# A helical minibinder against an MTTase N-terminal domain

The starting design was an 81-residue minibinder docked against an MTTase N-terminal domain-containing protein from a Gemmatimonadota bacterium. All structures and outcomes here come from computed predictions of the interface, not from measurements of binding.

Target sequence: MRPDVMRDVAVVQYEFEAVGAPDGPHIALVTLGCDKNTVDSERILASSVGHGARVSSDVRRADVLIVNTCGFIQDAKEQSIETILDACDLKARGQLSAVVAVGCLVQRYKTELEHEIPEVDFLHGID

Starting design: PPFSRPVREILVIIFAALMLIDFAEFVREGGDPREFLRDLRRKIRRFLERIPGPEVERDMARLFRIMRRLVLEVERERRRQ

Predicted complex (target, then binder):
């Protein structure tokens, strides 16, 4: 994944300043698609902060990246797949320890994603 | 080694948050408690296959007990109606 692509996706979709424990494990989250995904993303982040994590949209400082995917329309599906692949490239280069993909793309295509992108550490569908 | 201890802790936190989202959906849709708990066991098993460790196993056991209690309370509330 190219650094410019990840920054462009984060800027277009959602940016926020880091919150949570300053010394806590760092989670970055990229939210793709619609307002519904934003709500689910906020629930994941709030729970994570409540358990002592630091969360942000800054992929370059994170230990774990969560990609909250969208599969409702073709452009969002393609963007979600590209974002997952870019995250996996960051992991392969040692910038991330783990990649988690969630959301409606995962809900619809979990088996195919497991087969085609086995590098993703955890997949969870959200409708 | 696949993950450091702090990373395993993060992944447990993320998994727990996702199971709470699934629980909220189960409540809203009036889902089957036994099916939900069977699916939860399966999801925990798959998680442990990817993120092994004795502390992760302990955390998953705690998570299952908490979630089972929540599901049983929902079942009891439904029966009162």
């Amino acid at each position: 994944m190219r650094p410019d692509v990840m920054r462009d996706v984060a800027v277009v979709q959602y940016e926020f300043e880091a919150v949570g424990a300053p010394d806590g494990p760092h989670i970055a989250l990229v939210t793709l698609g619609c307002d519904k995904n934003t709500v689910d993303s906020e629930r994941i982040l709030a729970s994570s902060v409540g358990h002592g994590a630091r969360v942000s949209s800054d992929v370059r400082r994170a230990d774990v990246l969560i990609v909250n995917t969208c599969g409702f329309i073709q452009d969002a599906k393609e963007q979600s797949i590209e974002t997952i692949l870019d995250a996996c490239d960051l992991k392969a280069r040692g910038q991330l320890s783990a990649v988690v993909a969630v959301g409606c793309l995962v809900q619809r295509y979990k088996t195919e994603l497991e087969h085609e992108i086995p590098e993703v550490d955890f997949l969870h569908g959200i409708d | 080694p696949p993950f450091s201890r702090p990373v395993r802790e993060i992944l447990v936190i993320i998994f727990a948050a996702l199971m709470l989202i699934d629980f909220a959906e189960f409540v809203r849709e009036g889902g089957d408690p036994r099916e939900f708990l069977r699916d939860l066991r399966r999801k925990i098993r798959r998680f442990l296959e990817r993120i092994p460790g004795p502390e992760v196993e302990r955390d998953m056991a705690r998570l299952f007990r908490i979630m089972r209690r929540l599901v049983l309370e929902v079942e009891r509330e439904r029966r009162r109606q």

Binder helix 1 laid I10, L11, I14, F15 and L18 across the target's largely hydrophobic strands, while its I13 and I21 leaned on a target helix. Binder helix 2 ran alongside, placing K43, R46, F47 and R50 near the target stretch from K110 to H124.

## The hydrophobic face and its charged border

Mutant 1 was V7T+I14A, both in helix 1. Binder V7 had rested on target S97, and I14 on target I27 and I66. Predicted binding was far weaker, and the starting design remained the current lead. No reliable docking emerged. Both mutations removed nonpolar surface, a plausible cause, but their effects could not be separated.

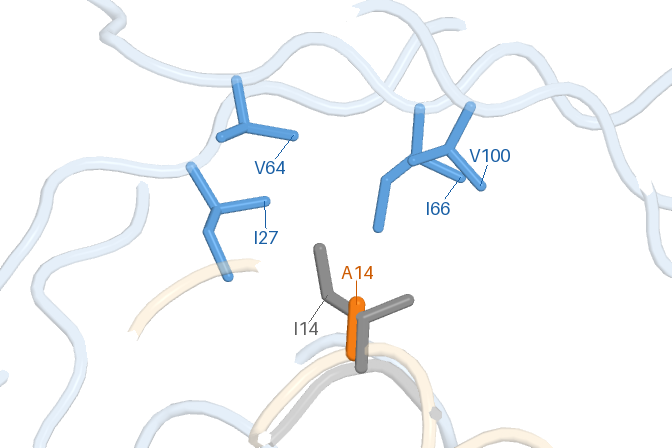
I14A beside target I27, V64, I66 and V100, with the old side chain gray, the new one orange and target residues blue. In every panel, a dashed line is a polar contact in that particular model; the discussion ignores those that don't recur across predictions.

Mutant 2, R46E, reversed a charge in helix 2, where the arginine had paired with target E114 while sitting close to the positive K110. The mutation was predicted to be beneficial and was carried forward. E46 formed a salt bridge with K110, and binder I10 picked up target D63. Relief of the repulsion from K110 probably contributed.

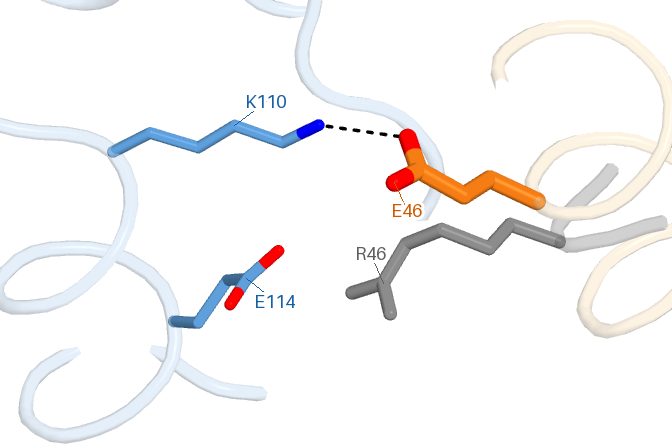
R46E with target K110 and E114.

Mutant 3 was I14M. In the current lead, this isoleucine nestled among target I27, V64, I66 and V100. Predicted binding became much weaker, so I14 stayed. Methionine kept I66 and V100 and reached F122, but let go of I27 and V64. The site seemed to need a compact, branched shape as well as hydrophobicity.

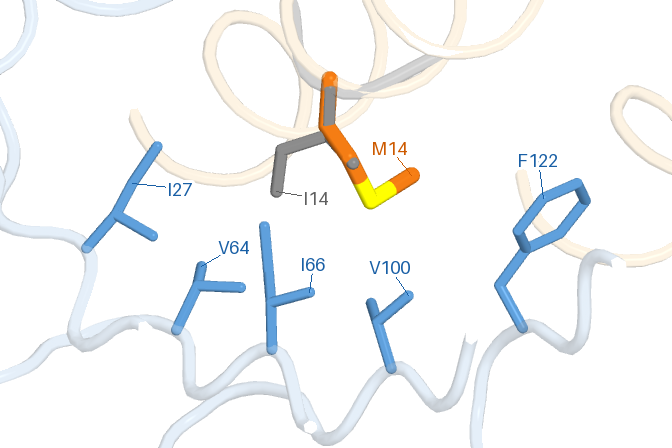
I14M among target I27, V64, I66, V100 and F122.

Mutant 4, E46D, shortened the acid that paired with target K110. It was predicted to be neutral, and E46 was retained. Aspartate made no lasting target contact, which suggested that removing the arginine had mattered more than adding the salt bridge.

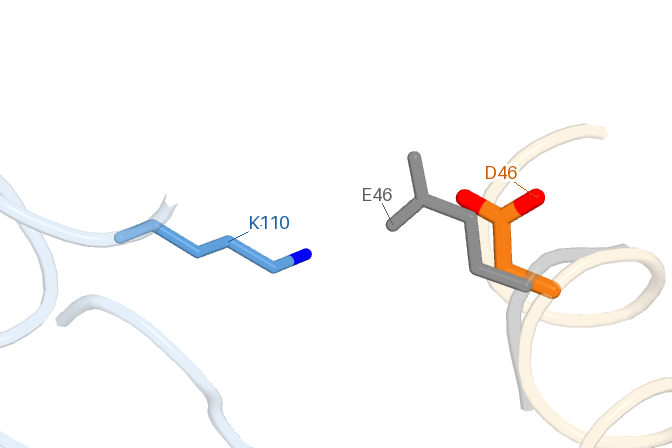
E46D near target K110.

## The start of helix 1

Mutant 5 combined L11Y+I13S. Binder L11 had touched target A98, while I13 lay against target S48 and H51. The pair was expected to hurt badly and was dropped. The binder could not be placed with confidence. Tyrosine may have crowded the strand, or serine may have left the target helix uncovered; neither was tested alone.

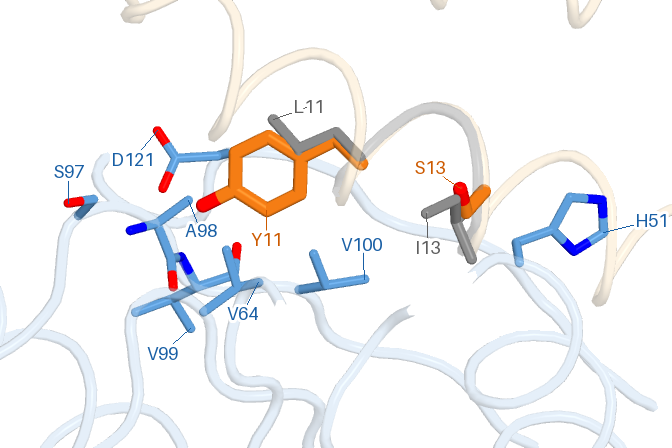
L11Y+I13S laid onto the earlier design's pose, with target residues including H51, S97, A98 and D121.

Mutant 6, P6R+E9L, changed two residues that had no consistent contact with the target. Predicted binding was stronger, and this became the current lead. R6 lay against target D63, formed a salt bridge with it and hydrogen-bonded to the G24 backbone, while L9 settled on target P25. The pair appeared to extend the interface onto these loops, though each mutation's share was unresolved.

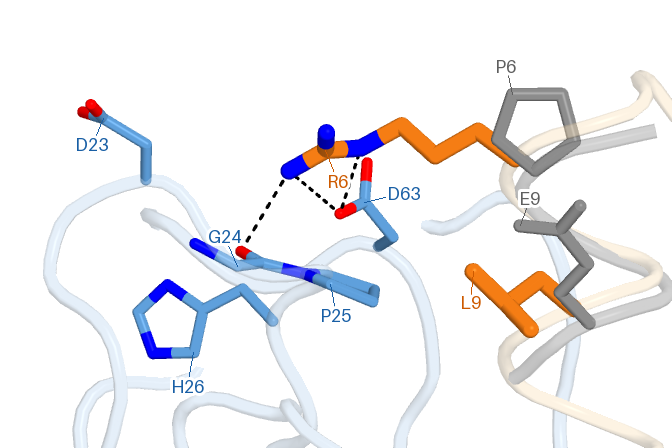
P6R+E9L by target D23, G24, P25, H26 and D63.

Mutant 7, V7Y, put a large aromatic ring where valine had met target S97. The prediction was strongly deleterious, and V7 was kept. With no dependable pose to inspect, a likely explanation was that tyrosine did not fit where the helix passed close to the target.

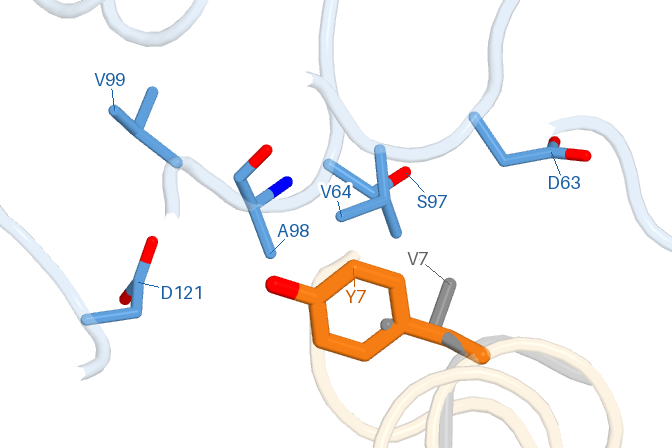
V7Y overlaid on the earlier design's pose, near target D63, V64, S97 and A98.

## Around target F122

Mutant 8 was R50K, at a helix 2 arginine that formed a salt bridge with target E114 in the current lead. Predicted binding weakened, and the mutation was discarded. Lysine lay on target F122 without bridging to E114. Binder L11 and I51 gained contact with F122 as F15 and L18 lost it, and I21 left target I126. Arginine's reach and broad charged group probably mattered beyond charge alone.

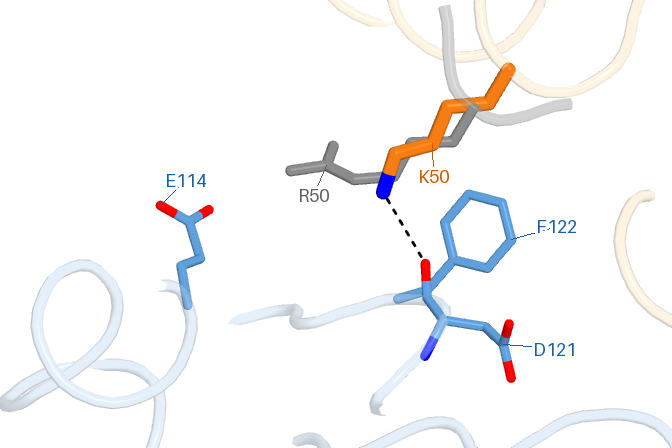
R50K with target E114, D121 and F122.

Mutant 9, F15M+R50E, replaced a helix 1 ring that touched target F122 and the arginine paired with target E114. Much weaker binding was predicted, leaving the current lead unchanged. No trustworthy pose was found. Glutamate could have repelled E114, and methionine could have covered F122 less well, but the blame could not be divided.

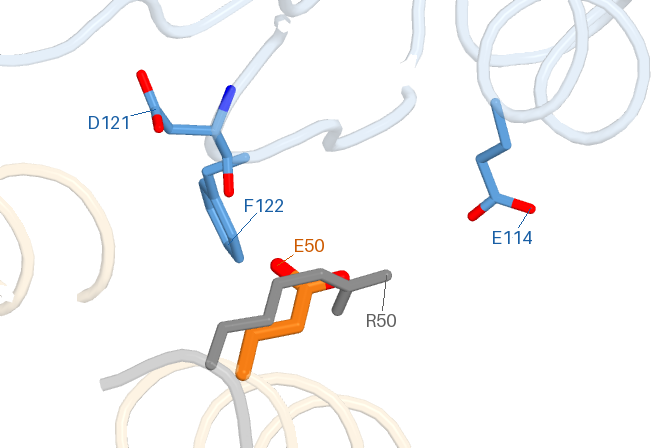
R50E beside target E114, D121 and F122.

Mutant 10 was F47L, at the helix 2 ring resting on target F122. It was expected to hurt severely and was not kept. Leucine still touched F122, as binder L11 and R50 now did, but F15 and L18 lost that contact and I14 lost target V64. The larger ring may have been bracing the packing of both helices.

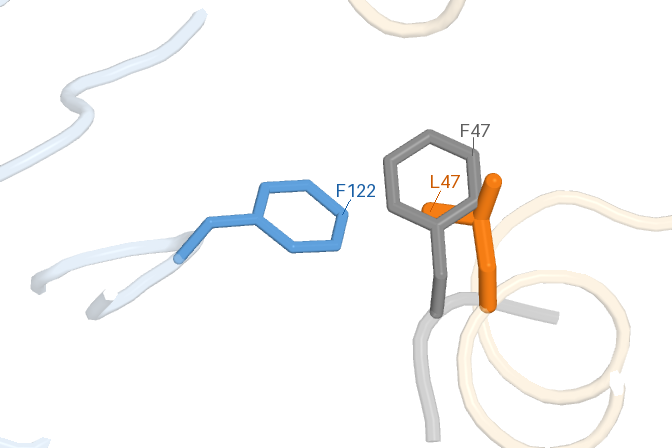
F47L against target F122.

## The two ends of helix 1

Mutant 11, R6L, replaced the arginine that engaged target D63 and the G24 backbone. Predicted binding was weaker, so R6 remained. Leucine touched only target P25. Since binder L9 was unchanged, this suggested that the arginine's polar contacts had value of their own.

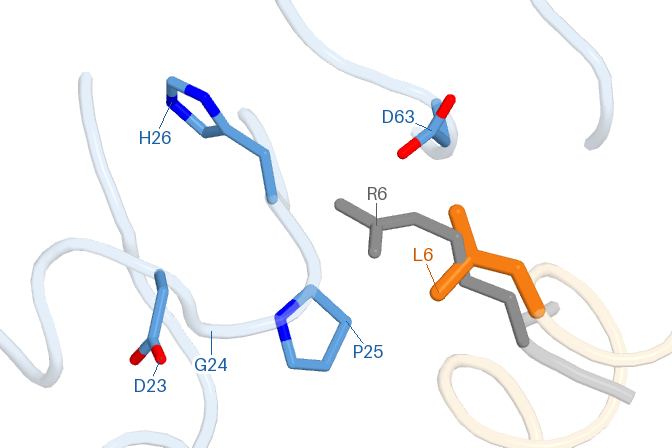
R6L near target D23, G24, P25, H26 and D63.

Mutant 12, V7E, placed an acid at the valine adjoining target S97. This was predicted to be highly deleterious and was set aside. The complex had no reliable arrangement, perhaps because partly burying a charge was costly. Together with V7Y, it pointed to a snug site suited to a small nonpolar residue.

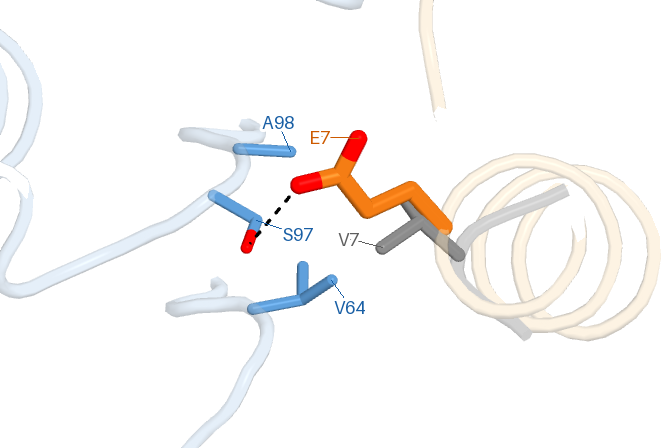
V7E with target V64, S97 and A98.

Mutant 13 was E29H, at the far end of helix 1, where glutamate had no persistent target partner. Predicted binding was essentially unchanged, and E29 stayed. Histidine found no partner either, consistent with a position at the margin of the interface.

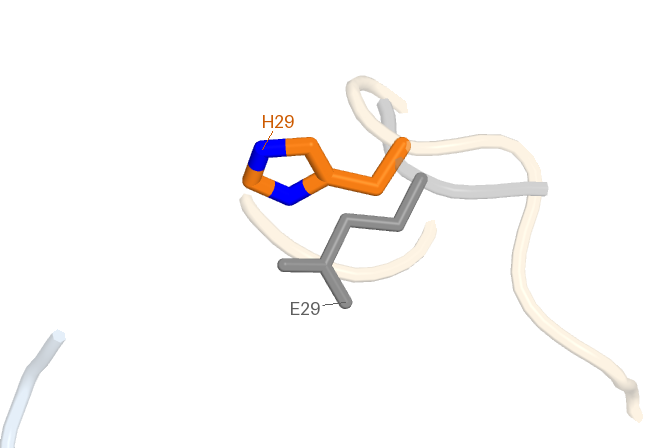
E29H, with no target residue close enough to be drawn.

## Over the target's strands and their edge

Mutant 14, L18I, moved the branch point of a helix 1 side chain that touched target I44, V102, F122 and H124. Predicted binding fell steeply, and L18 was retained. Isoleucine held only V102 and H124. Binder F15, I21 and K43 lost target F122, I126 and H124 respectively, while binder L11, R50 and I51 gained F122. Branching nearer the backbone apparently unsettled a wide patch.

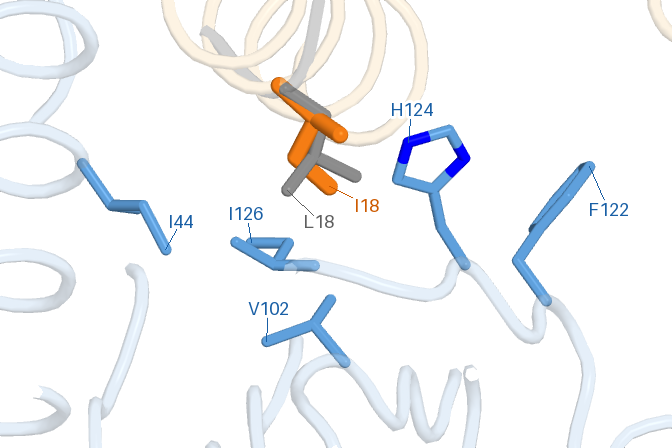
L18I among target I44, V102, F122, H124 and I126.

Mutant 15, I10A, trimmed a helix 1 residue that contacted target P25, I27, D63 and V64. The mutation was expected to help and joined the current lead. Alanine kept P25 and I27. Binder R6 gained a hydrogen bond to the target D23 backbone and A17 reached target I44, although L18 lost target F122. Less bulk may have let the helix seat more closely.

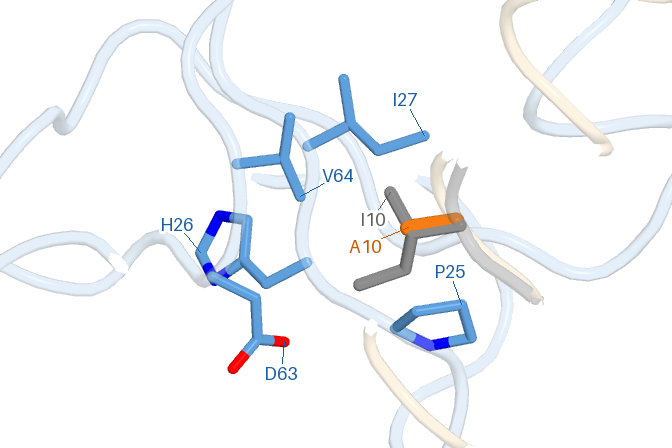
I10A beside target P25, H26, I27, D63 and V64.

Mutant 16, I51V, shortened a loop residue after helix 2 that only grazed target D121. The prediction was neutral, so I51 stayed. Valine made no stable contact, and there had probably been little to lose.

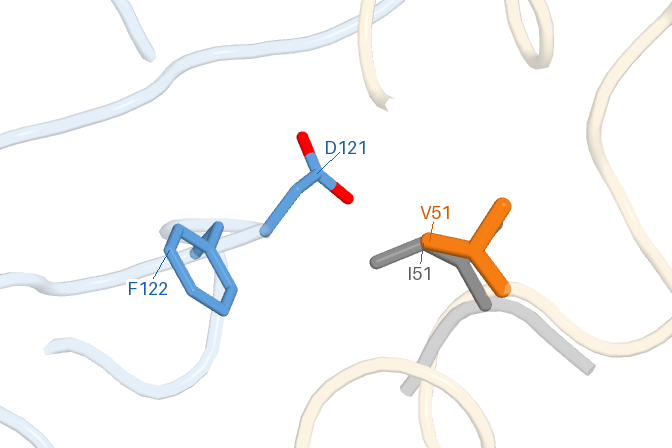
I51V near target D121 and F122.

## The interface as a whole

The best design was mutant 15, carrying P6R+E9L+I10A+R46E. Its predicted binding was far stronger than that of the starting design, and its interface was modelled with confidence.

Final design: PPFSRRVRLALVIIFAALMLIDFAEFVREGGDPREFLRDLRRKIREFLERIPGPEVERDMARLFRIMRRLVLEVERERRRQ

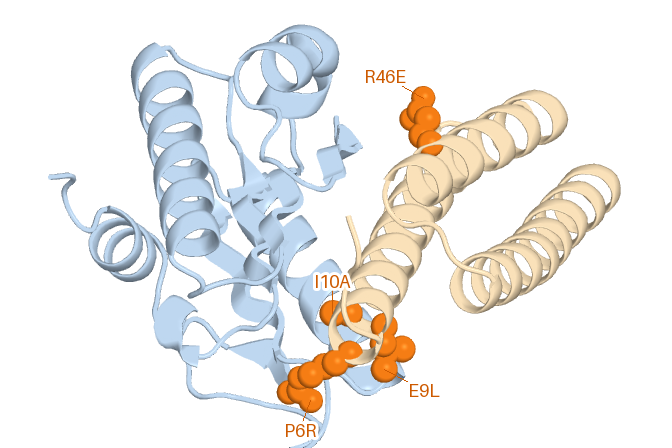
The final complex, with the target pale blue, the binder pale orange and side chains that differ from the start as orange spheres.

The predictions favored a precisely shaped hydrophobic core: binder I14 among target I27, V64, I66 and V100, L18 against target I44, V102 and H124, and an aromatic F47 on target F122. Binder L11, I13 and F15 flanked this core but were changed only in pairs, so their individual needs remained uncertain. Small nonpolar residues suited binder positions 7 and 10, with valine and alanine respectively faring best.

At the rim, the predictions favored arginine at binder position 6 for target D63 and the nearby loop backbone, accompanied by L9 on target P25. They also favored arginine at 50 for target E114, and either acid at 46, near target K110. Positions 29 and 51 tolerated the mutations tried. The changes to avoid, by these predictions, were bulk or negative charge at 7, arginine at 46, and seemingly conservative swaps at 14, 18, 47 and 50.